Substitutions in a nanobody against a Nitrospirales HEAT repeat protein

The target, a HEAT repeat domain-containing protein from Nitrospirales (possibly just one domain of it): MYIKTDPKNSEGSSRTLLFHQDPDIRLDAALQLGGDTNRIADQRLALEALTTALEDPCSTVQEAVLQSLMRMSVKNG

The starting nanobody: QVQLQESGGGTVQPGGSLKLSCSAAPEDSRSLKAMGWFRQAPGQEREFVAGIHLKLGLPYYADSVKGRFTISRDNAMNAVYLQMNSVKAEDTAVYYCAASKKGPIISTSEKYDYWGQGTQVTVSS

In silico complex, binder last:
């Protein structure tokens, strides 16, 4: 059965953030990456994807990326 | 400027397999963030096939090829491969390798700055 919305995880959201054509979908992926990790490997994956996406051509996606990076920094503090 | 060299095109039977390769010179490749494949059939617009984030190794596929094609990179991150399995007549096209120094890659041709010359893939019985 096809599931309309897949469960969000760090790999799937990272792929979406890095490749999806639709900026609204990339924005959602950026926000998911900032809020959703219990594992160090997932944190590292999310950080690399978010850091790459600082160069996103859409300013609202860039803002979401920065927000998520800030959230991850606070969690580690 | 990045110079991309493609190879591996040819004729293949429906249901068969073919592997395409694309490489950049090592000096050029250190600045690349992503590489990918597009294709263009006669009378159609160039369309995205697959891309890969070189550092993360994360692949992304167009729906039309998902499950049949696999993109991969070499360890030196200066080459990518497109393994085409279970090919269909609609896969007949000129396949272009593309590369970007920017992230995110976004699966549109305008985000890739460098292009290969194209290699013909023909699926015929």
């Amino acid at each position: 059965m096809y599931i309309k919305t897949d469960p969000k995880n760090s790999e799937g959201s990272s792929r979406t953030l890095l490749f999806h054509q639709d900026p609204d979908i990339r924005l959602d992926a950026a926000l998911q990456l900032g809020g959703d990790t219990n594992r160090i490997a997932d944190q590292r994956l999310a950080l690399e994807a978010l850091t790459t996406a600082l160069e996103d051509p859409c300013s609202t996606v860039q803002e979401a990326v920065l927000q998520s990076l800030m959230r991850m920094s606070v969690k580690n503090g | 400027q990045v110079q991309l060299q493609e190879s591996g095109g040819g004729t293949v039977q429906p249901g068969g397999s073919l592997k395409l390769s694309c490489s950049a010179a090592p000096e050029d490749s250190r600045s690349l963030k992503a590489m990918g494949w597009f294709r263009q059939a006669p009378g159609q617009e160039r369309e995205f096939v697959a891309g890969i984030h070189l550092k993360l190794g994360l692949p992304y596929y167009a729906d039309s090829v998902k499950g049949r094609f696999t993109i991969s990179r070499d360890n030196a991150m200066n080459a990518v491969y497109l393994q085409m399995n279970s090919v269909k007549a609609e896969d007949t096209a000129v396949y272009y390798c593309a590369a970007s120094k920017k992230g995110p890659i976004i699966s549109t041709s305008e985000k890739y700055d460098y292009w290969g010359q194209g290699t013909q893939v023909t699926v015929s019985s």

The site is mostly helical. One stretch of the target supplies Glu11, Ser14, Arg15, Leu18 and Phe19, followed by His20 and Gln21 in a loop and the helical Arg26. Another supplies Leu45, Glu48, Ala49, Thr52, Ala53 and Glu55, followed by Asp56 and Pro57 in a loop. Numbering is sequential along each chain, with no antibody scheme applied.

All structures and binding outcomes here are computer predictions, not measurements. Each mutant is built on the best design so far, the baseline, and compared with it.

The first mutant is Y60E+G103N. Binder Tyr60, in CDR2, rests against target Arg15 and Phe19, while the backbone of Gly103, in CDR3, hydrogen bonds to target Glu55. According to the prediction, the pair makes the binder worse at holding the target. No reliable binding geometry emerges, though glutamate is plausibly a poor replacement for an aromatic ring beside Phe19.

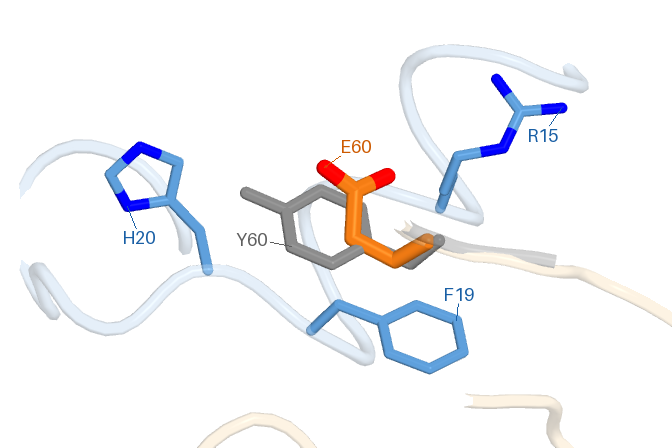
Y60E near target Arg15, Phe19 and His20, with the old side chain gray, the new one orange and target residues blue. Only one of the repeated predictions is pictured each time, with dashes for its possible hydrogen bonds; the description keeps to bonds found in a majority of the models.

K102R+S107D+T108K changes CDR3. Lys102 grazes target Glu55, Ser107 hydrogen bonds to target Gln21 and the Phe19 backbone, and Thr108 leans on Gln21. This variant is predicted to bind worse. Its placement is uncertain, but new charges at the close contact with Gln21 may be costly.

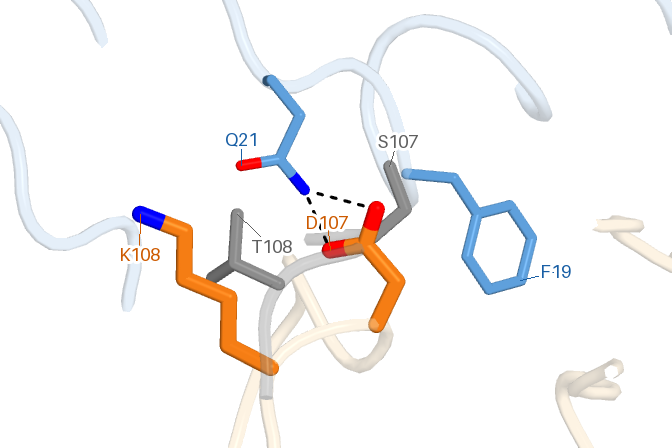
S107D and T108K beside target Phe19 and Gln21.

G103I+P104R replaces the glycine that bonds to target Glu55 and the proline lying against target Leu18, Asp56 and Pro57. With both in place, predicted binding is weaker than for the baseline. There is no dependable structure to inspect, so crowding by the larger side chains is only a guess.

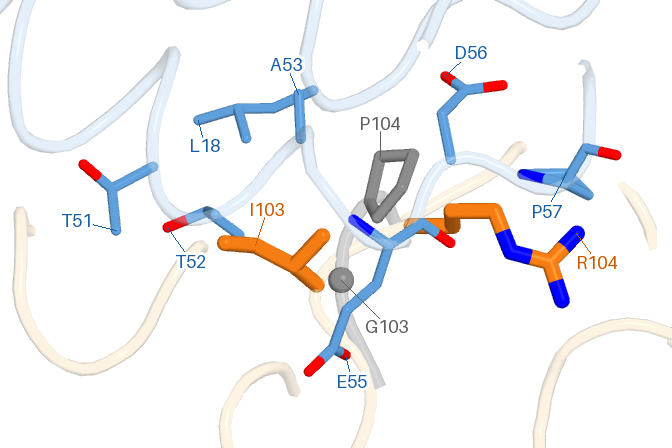
G103I and P104R laid onto the earlier design's pose, near target Leu18, Glu55, Asp56 and Pro57.

In K102R+I106L, Lys102 is the marginal neighbor of target Glu55, while Ile106 makes a backbone hydrogen bond with target Leu18 and touches Gln21, Arg26 and Pro57. The prediction has this binder holding the target better, and it becomes the baseline. Leu106 keeps the backbone bond but now lies against Phe19, while binder Ile105 leaves Phe19 for Gln21 and Arg26. Arg102 remains marginal, so the rearranged packing seems the likelier cause, although neither substitution is tested alone.

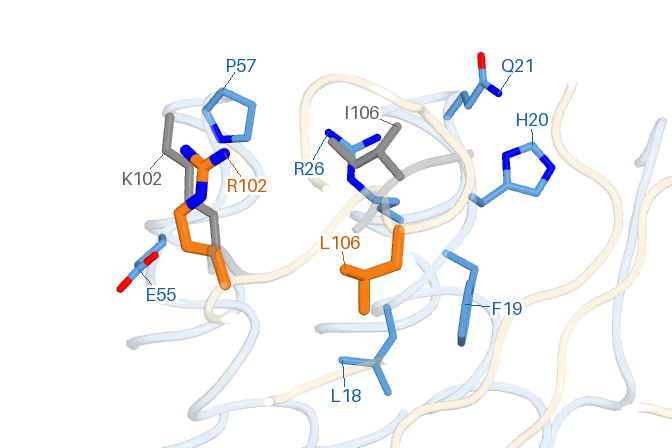
I106L and K102R with target Leu18, Phe19, Gln21, Arg26, Glu55 and Pro57.

K33F+G51D+P104L spans all three CDRs. Lys33 in CDR1 brushes target Thr52, Gly51 in CDR2 brushes Phe19, and Pro104 now sits against Leu18, Ala53 and Asp56. The variant is expected to bind far worse. It cannot be placed with confidence, and either the added bulk or an acid near Phe19 could be responsible.

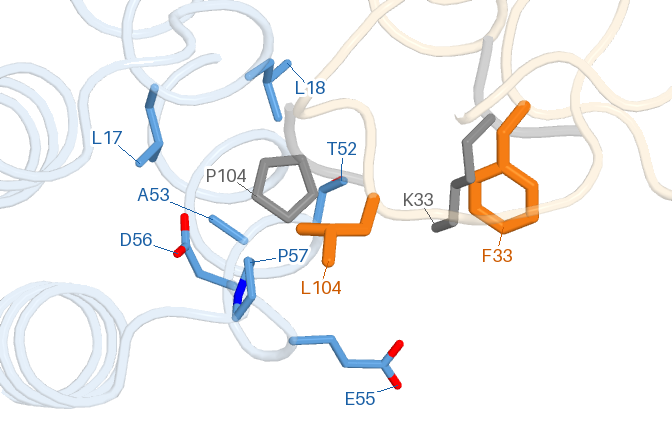
P104L and K33F near target Leu18, Thr52, Ala53 and Asp56.

L56V+Y60F alters two CDR2 contacts, Leu56 on target Leu45, Glu48 and Ala49, and Tyr60 on Arg15 and Phe19. With these substitutions, computed binding is weaker than for the baseline. Phe60 keeps both partners, but the shorter Val56 no longer reaches Ala49, and binder His53 loses Glu48. Reduced reach is a reasonable explanation, though the missing tyrosine hydroxyl may also count.

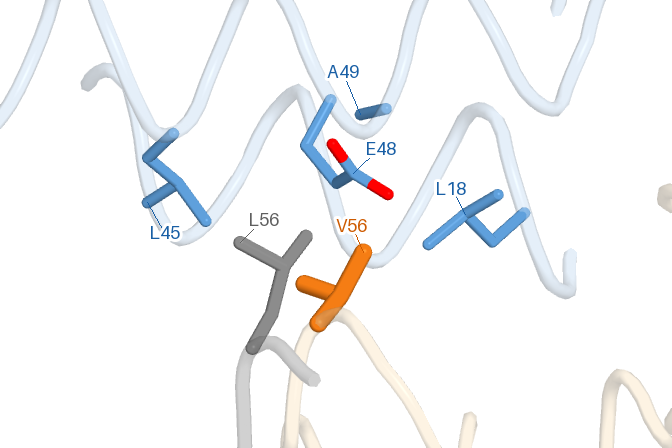
L56V with target Leu18, Leu45, Glu48 and Ala49.

G51M+L56N+Y60M changes those same two residues along with Gly51, at the edge of target Phe19. According to the prediction, the binder becomes worse at holding the target. The new contacts are unresolved, but polar asparagine would seem a poor match for Leu45 and Ala49, and methionine lacks tyrosine's flat face.

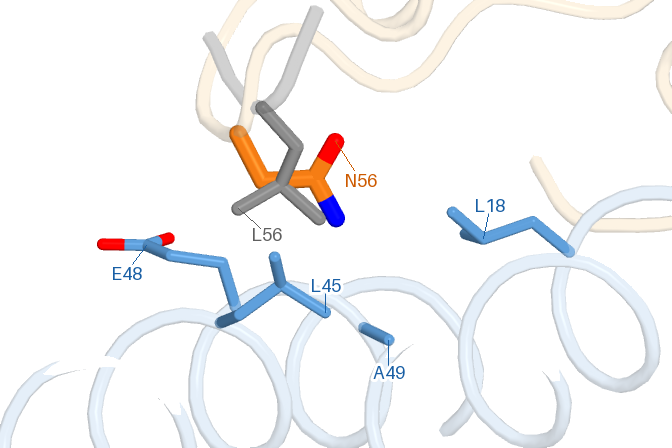
L56N near target Leu45, Glu48 and Ala49.

Y60V+G103V puts valine in place of the ring on target Arg15 and Phe19, and of the glycine that now only skims Thr52 and Glu55. This variant is predicted to bind far worse. No trustworthy complex results. Valine covers less surface than tyrosine and permits fewer backbone shapes than glycine, and either could matter.

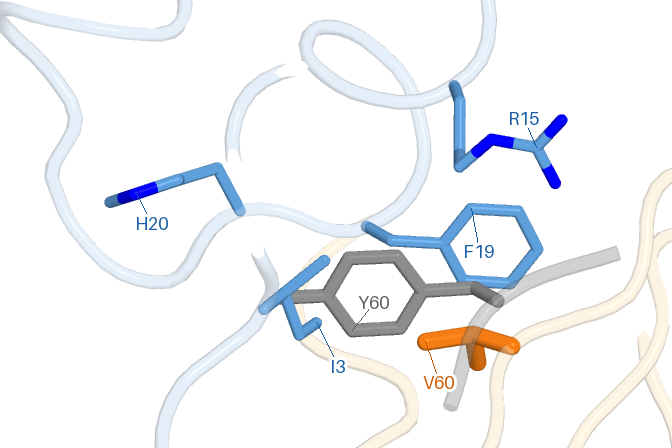
Y60V with target Ile3, Arg15, Phe19 and His20.

Next is I52M+P59F+S107V. In CDR2, Ile52 grazes target Phe19 and the Pro59 backbone bonds to Arg15, while in CDR3 Ser107 bonds to Gln21 and the Phe19 backbone. With all three in place, modelled binding is weaker than for the baseline. The CDR2 contacts are unchanged, whereas Val107 touches Gln21 without either hydrogen bond, which suggests that a branched side chain fits poorly there.

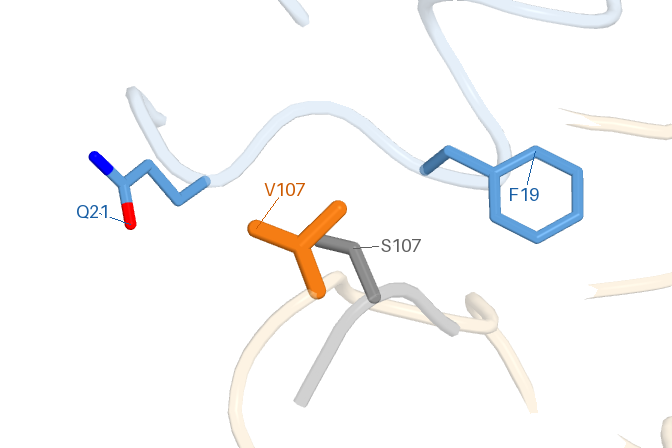
S107V beside target Phe19 and Gln21.

I105A+T108S+K111E lies within CDR3. Ile105 pairs its backbone with target Leu18 and contacts Gln21, Arg26 and Pro57, Thr108 leans on Gln21, and Lys111 just reaches Pro57. The prediction makes this binder better at holding the target, so all three substitutions are carried forward. Ala105 keeps the Leu18 bond and Pro57, while Ser108 and Glu111 make only glancing contact. Binder Ser107 loses its Gln21 bond but gains a backbone pairing with Phe19, Leu106 gains Leu18, and Leu58 gains Arg15. Smaller side chains may let the loop settle closer to the target.

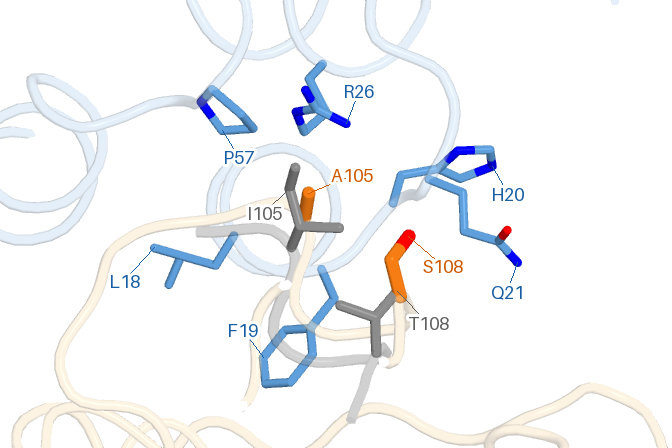
I105A and T108S with target Leu18, Phe19, Gln21, Arg26 and Pro57.

In P59E+A105V+S108Q, Pro59 and Ser108 start in light contact with target Arg15 and Gln21 respectively, and Ala105 holds Leu18 and Pro57. The variant is expected to bind about equally well, and the baseline stays. The Glu59 backbone bonds to Arg15, Val105 adds Arg26, and Gln108 bonds to Gln21. However, binder Pro104 and Leu106 lose their packing against Leu18, and Leu58 loses Arg15, so gains and losses may cancel.

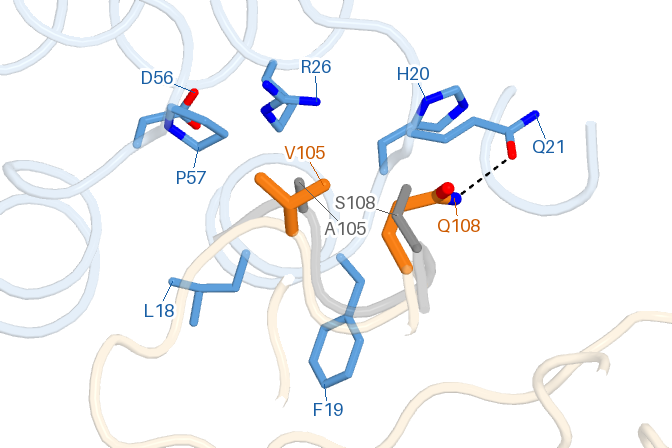
A105V and S108Q near target Leu18, Gln21, Arg26 and Pro57.

K55R+S107G replaces a CDR2 lysine that both lies along target Glu48 and forms a salt bridge with it, plus the serine bonded to the Phe19 backbone. With these in place, predicted binding is weaker than for the baseline. Arg55 keeps the salt bridge without the packing, binder His53 loses its Thr52 bond, and Leu56 loses Ala49. Gly107 bonds to Phe19 and Gln21 through its backbone. The cost may come from a disturbed CDR2, a more flexible CDR3, or both.

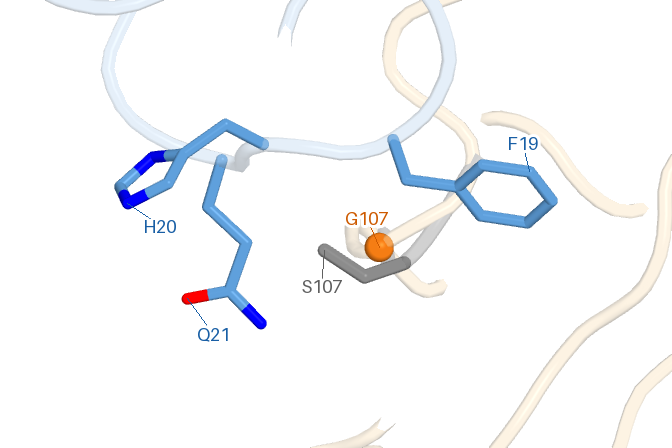
S107G with target Phe19, His20 and Gln21.

Y60V+S107K changes two partners of target Phe19, the ring that also meets Arg15 and the serine that bonds to its backbone. According to the prediction, the binder becomes far worse at holding the target. No convincing arrangement is found, perhaps because both holds on Phe19 are disturbed together.

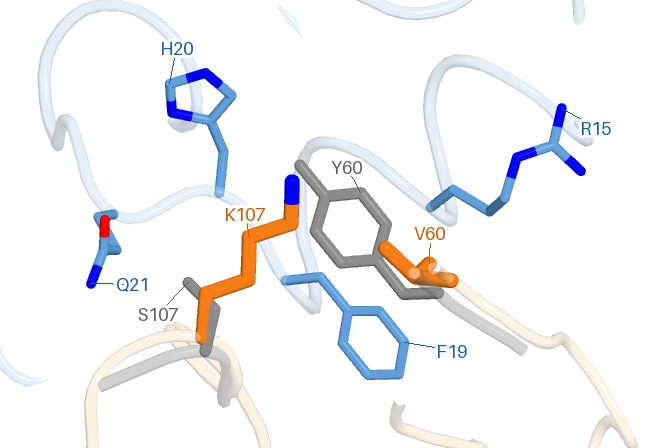
S107K and Y60V near target Arg15, Phe19 and Gln21.

P104A is a single substitution of the proline against target Leu18, Ala53 and Asp56. The variant is predicted to bind better and becomes the baseline. Ala104 itself keeps only Asp56, but binder Arg102 now rests on Glu55 and the framework's Phe48 reaches target Phe19. Removing the proline ring without adding bulk may let the loop seat more comfortably.

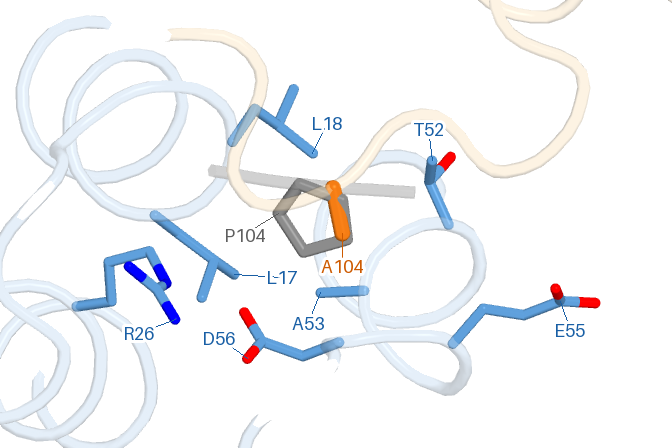
P104A with target Leu18, Ala53, Glu55 and Asp56.

In K33N+S100N+S107A, neither Lys33 nor CDR3's Ser100 has a consistent target contact, while Ser107 bonds to the Phe19 backbone. With these in place, computed binding is stronger than for the baseline, and all three are kept. Ala107 retains the backbone pairing with Phe19 and adds a backbone bond to Gln21. Asn33 skims Thr52, and Asn100 still has no lasting partner. Binder Arg102 gains a salt bridge with Glu55 and Ala104 gains Leu18 and Ala53, although Phe48 leaves Phe19. CDR3 seems to fit more snugly, but no single substitution can take the credit.

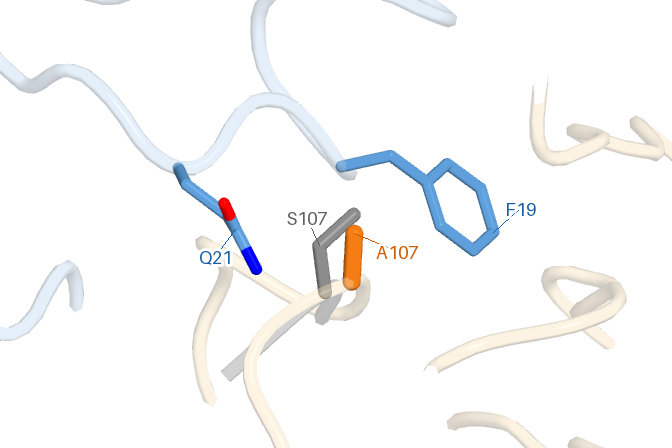
S107A beside target Phe19 and Gln21.

A107W changes only the alanine whose backbone bonds to target Phe19 and Gln21. The prediction has the binder holding the target far worse. Trp107 touches and hydrogen bonds to Gln21, but both it and Leu106 lose their backbone pairing with Phe19. Binder Ala105 also loses Arg26, and Leu58 loses Arg15. The large ring probably pushes the loop away from the target backbone.

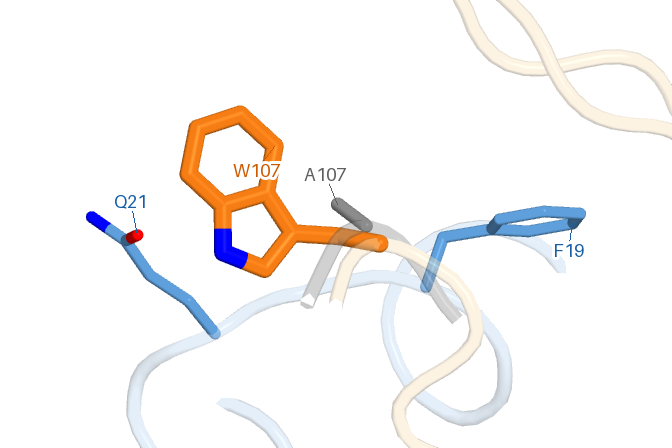
A107W beside target Phe19 and Gln21.

The best design therefore carries K33N+S100N+K102R+P104A+I105A+I106L+S107A+T108S+K111E. It is predicted to bind far better than the start, with a confidently modelled interface.

Its sequence: QVQLQESGGGTVQPGGSLKLSCSAAPEDSRSLNAMGWFRQAPGQEREFVAGIHLKLGLPYYADSVKGRFTISRDNAMNAVYLQMNSVKAEDTAVYYCAANKRGAALASSEEYDYWGQGTQVTVSS

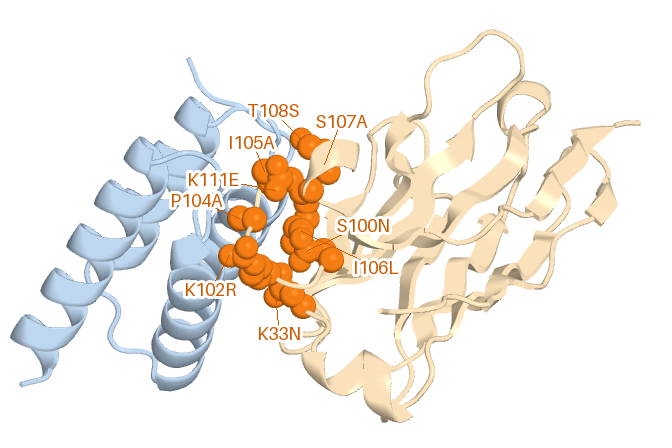
The final complex, with the target pale blue, the binder pale orange and side chains that differ from the start as orange spheres.

The predictions favor a binder whose CDR3 positions 105 to 107 hydrogen bond, backbone to backbone, with target Leu18 and Phe19. That goes with alanine at 104 and 107, a small residue at 105 (alanine, with valine apparently tolerated), and leucine at 106 to cover both target side chains. Arg102 adds a salt bridge to target Glu55.

In CDR2 they favor keeping His53 on target Leu18 and Thr52, Lys55 paired with Glu48, Leu56 reaching Leu45 and Ala49, Leu58 along Glu11, Ser14 and Arg15, and Tyr60 against Arg15 and Phe19.

They disfavor bulky, branched or charged residues at 107, large ones at 104, shorter or polar ones at 56, and replacing Gly51, Tyr60 or Gly103. Only P104A and A107W are isolated substitutions, so the predicted preference for alanine over proline at 104 and over tryptophan at 107 is the firmest evidence, and the rest is inferred from combinations and modelled contacts.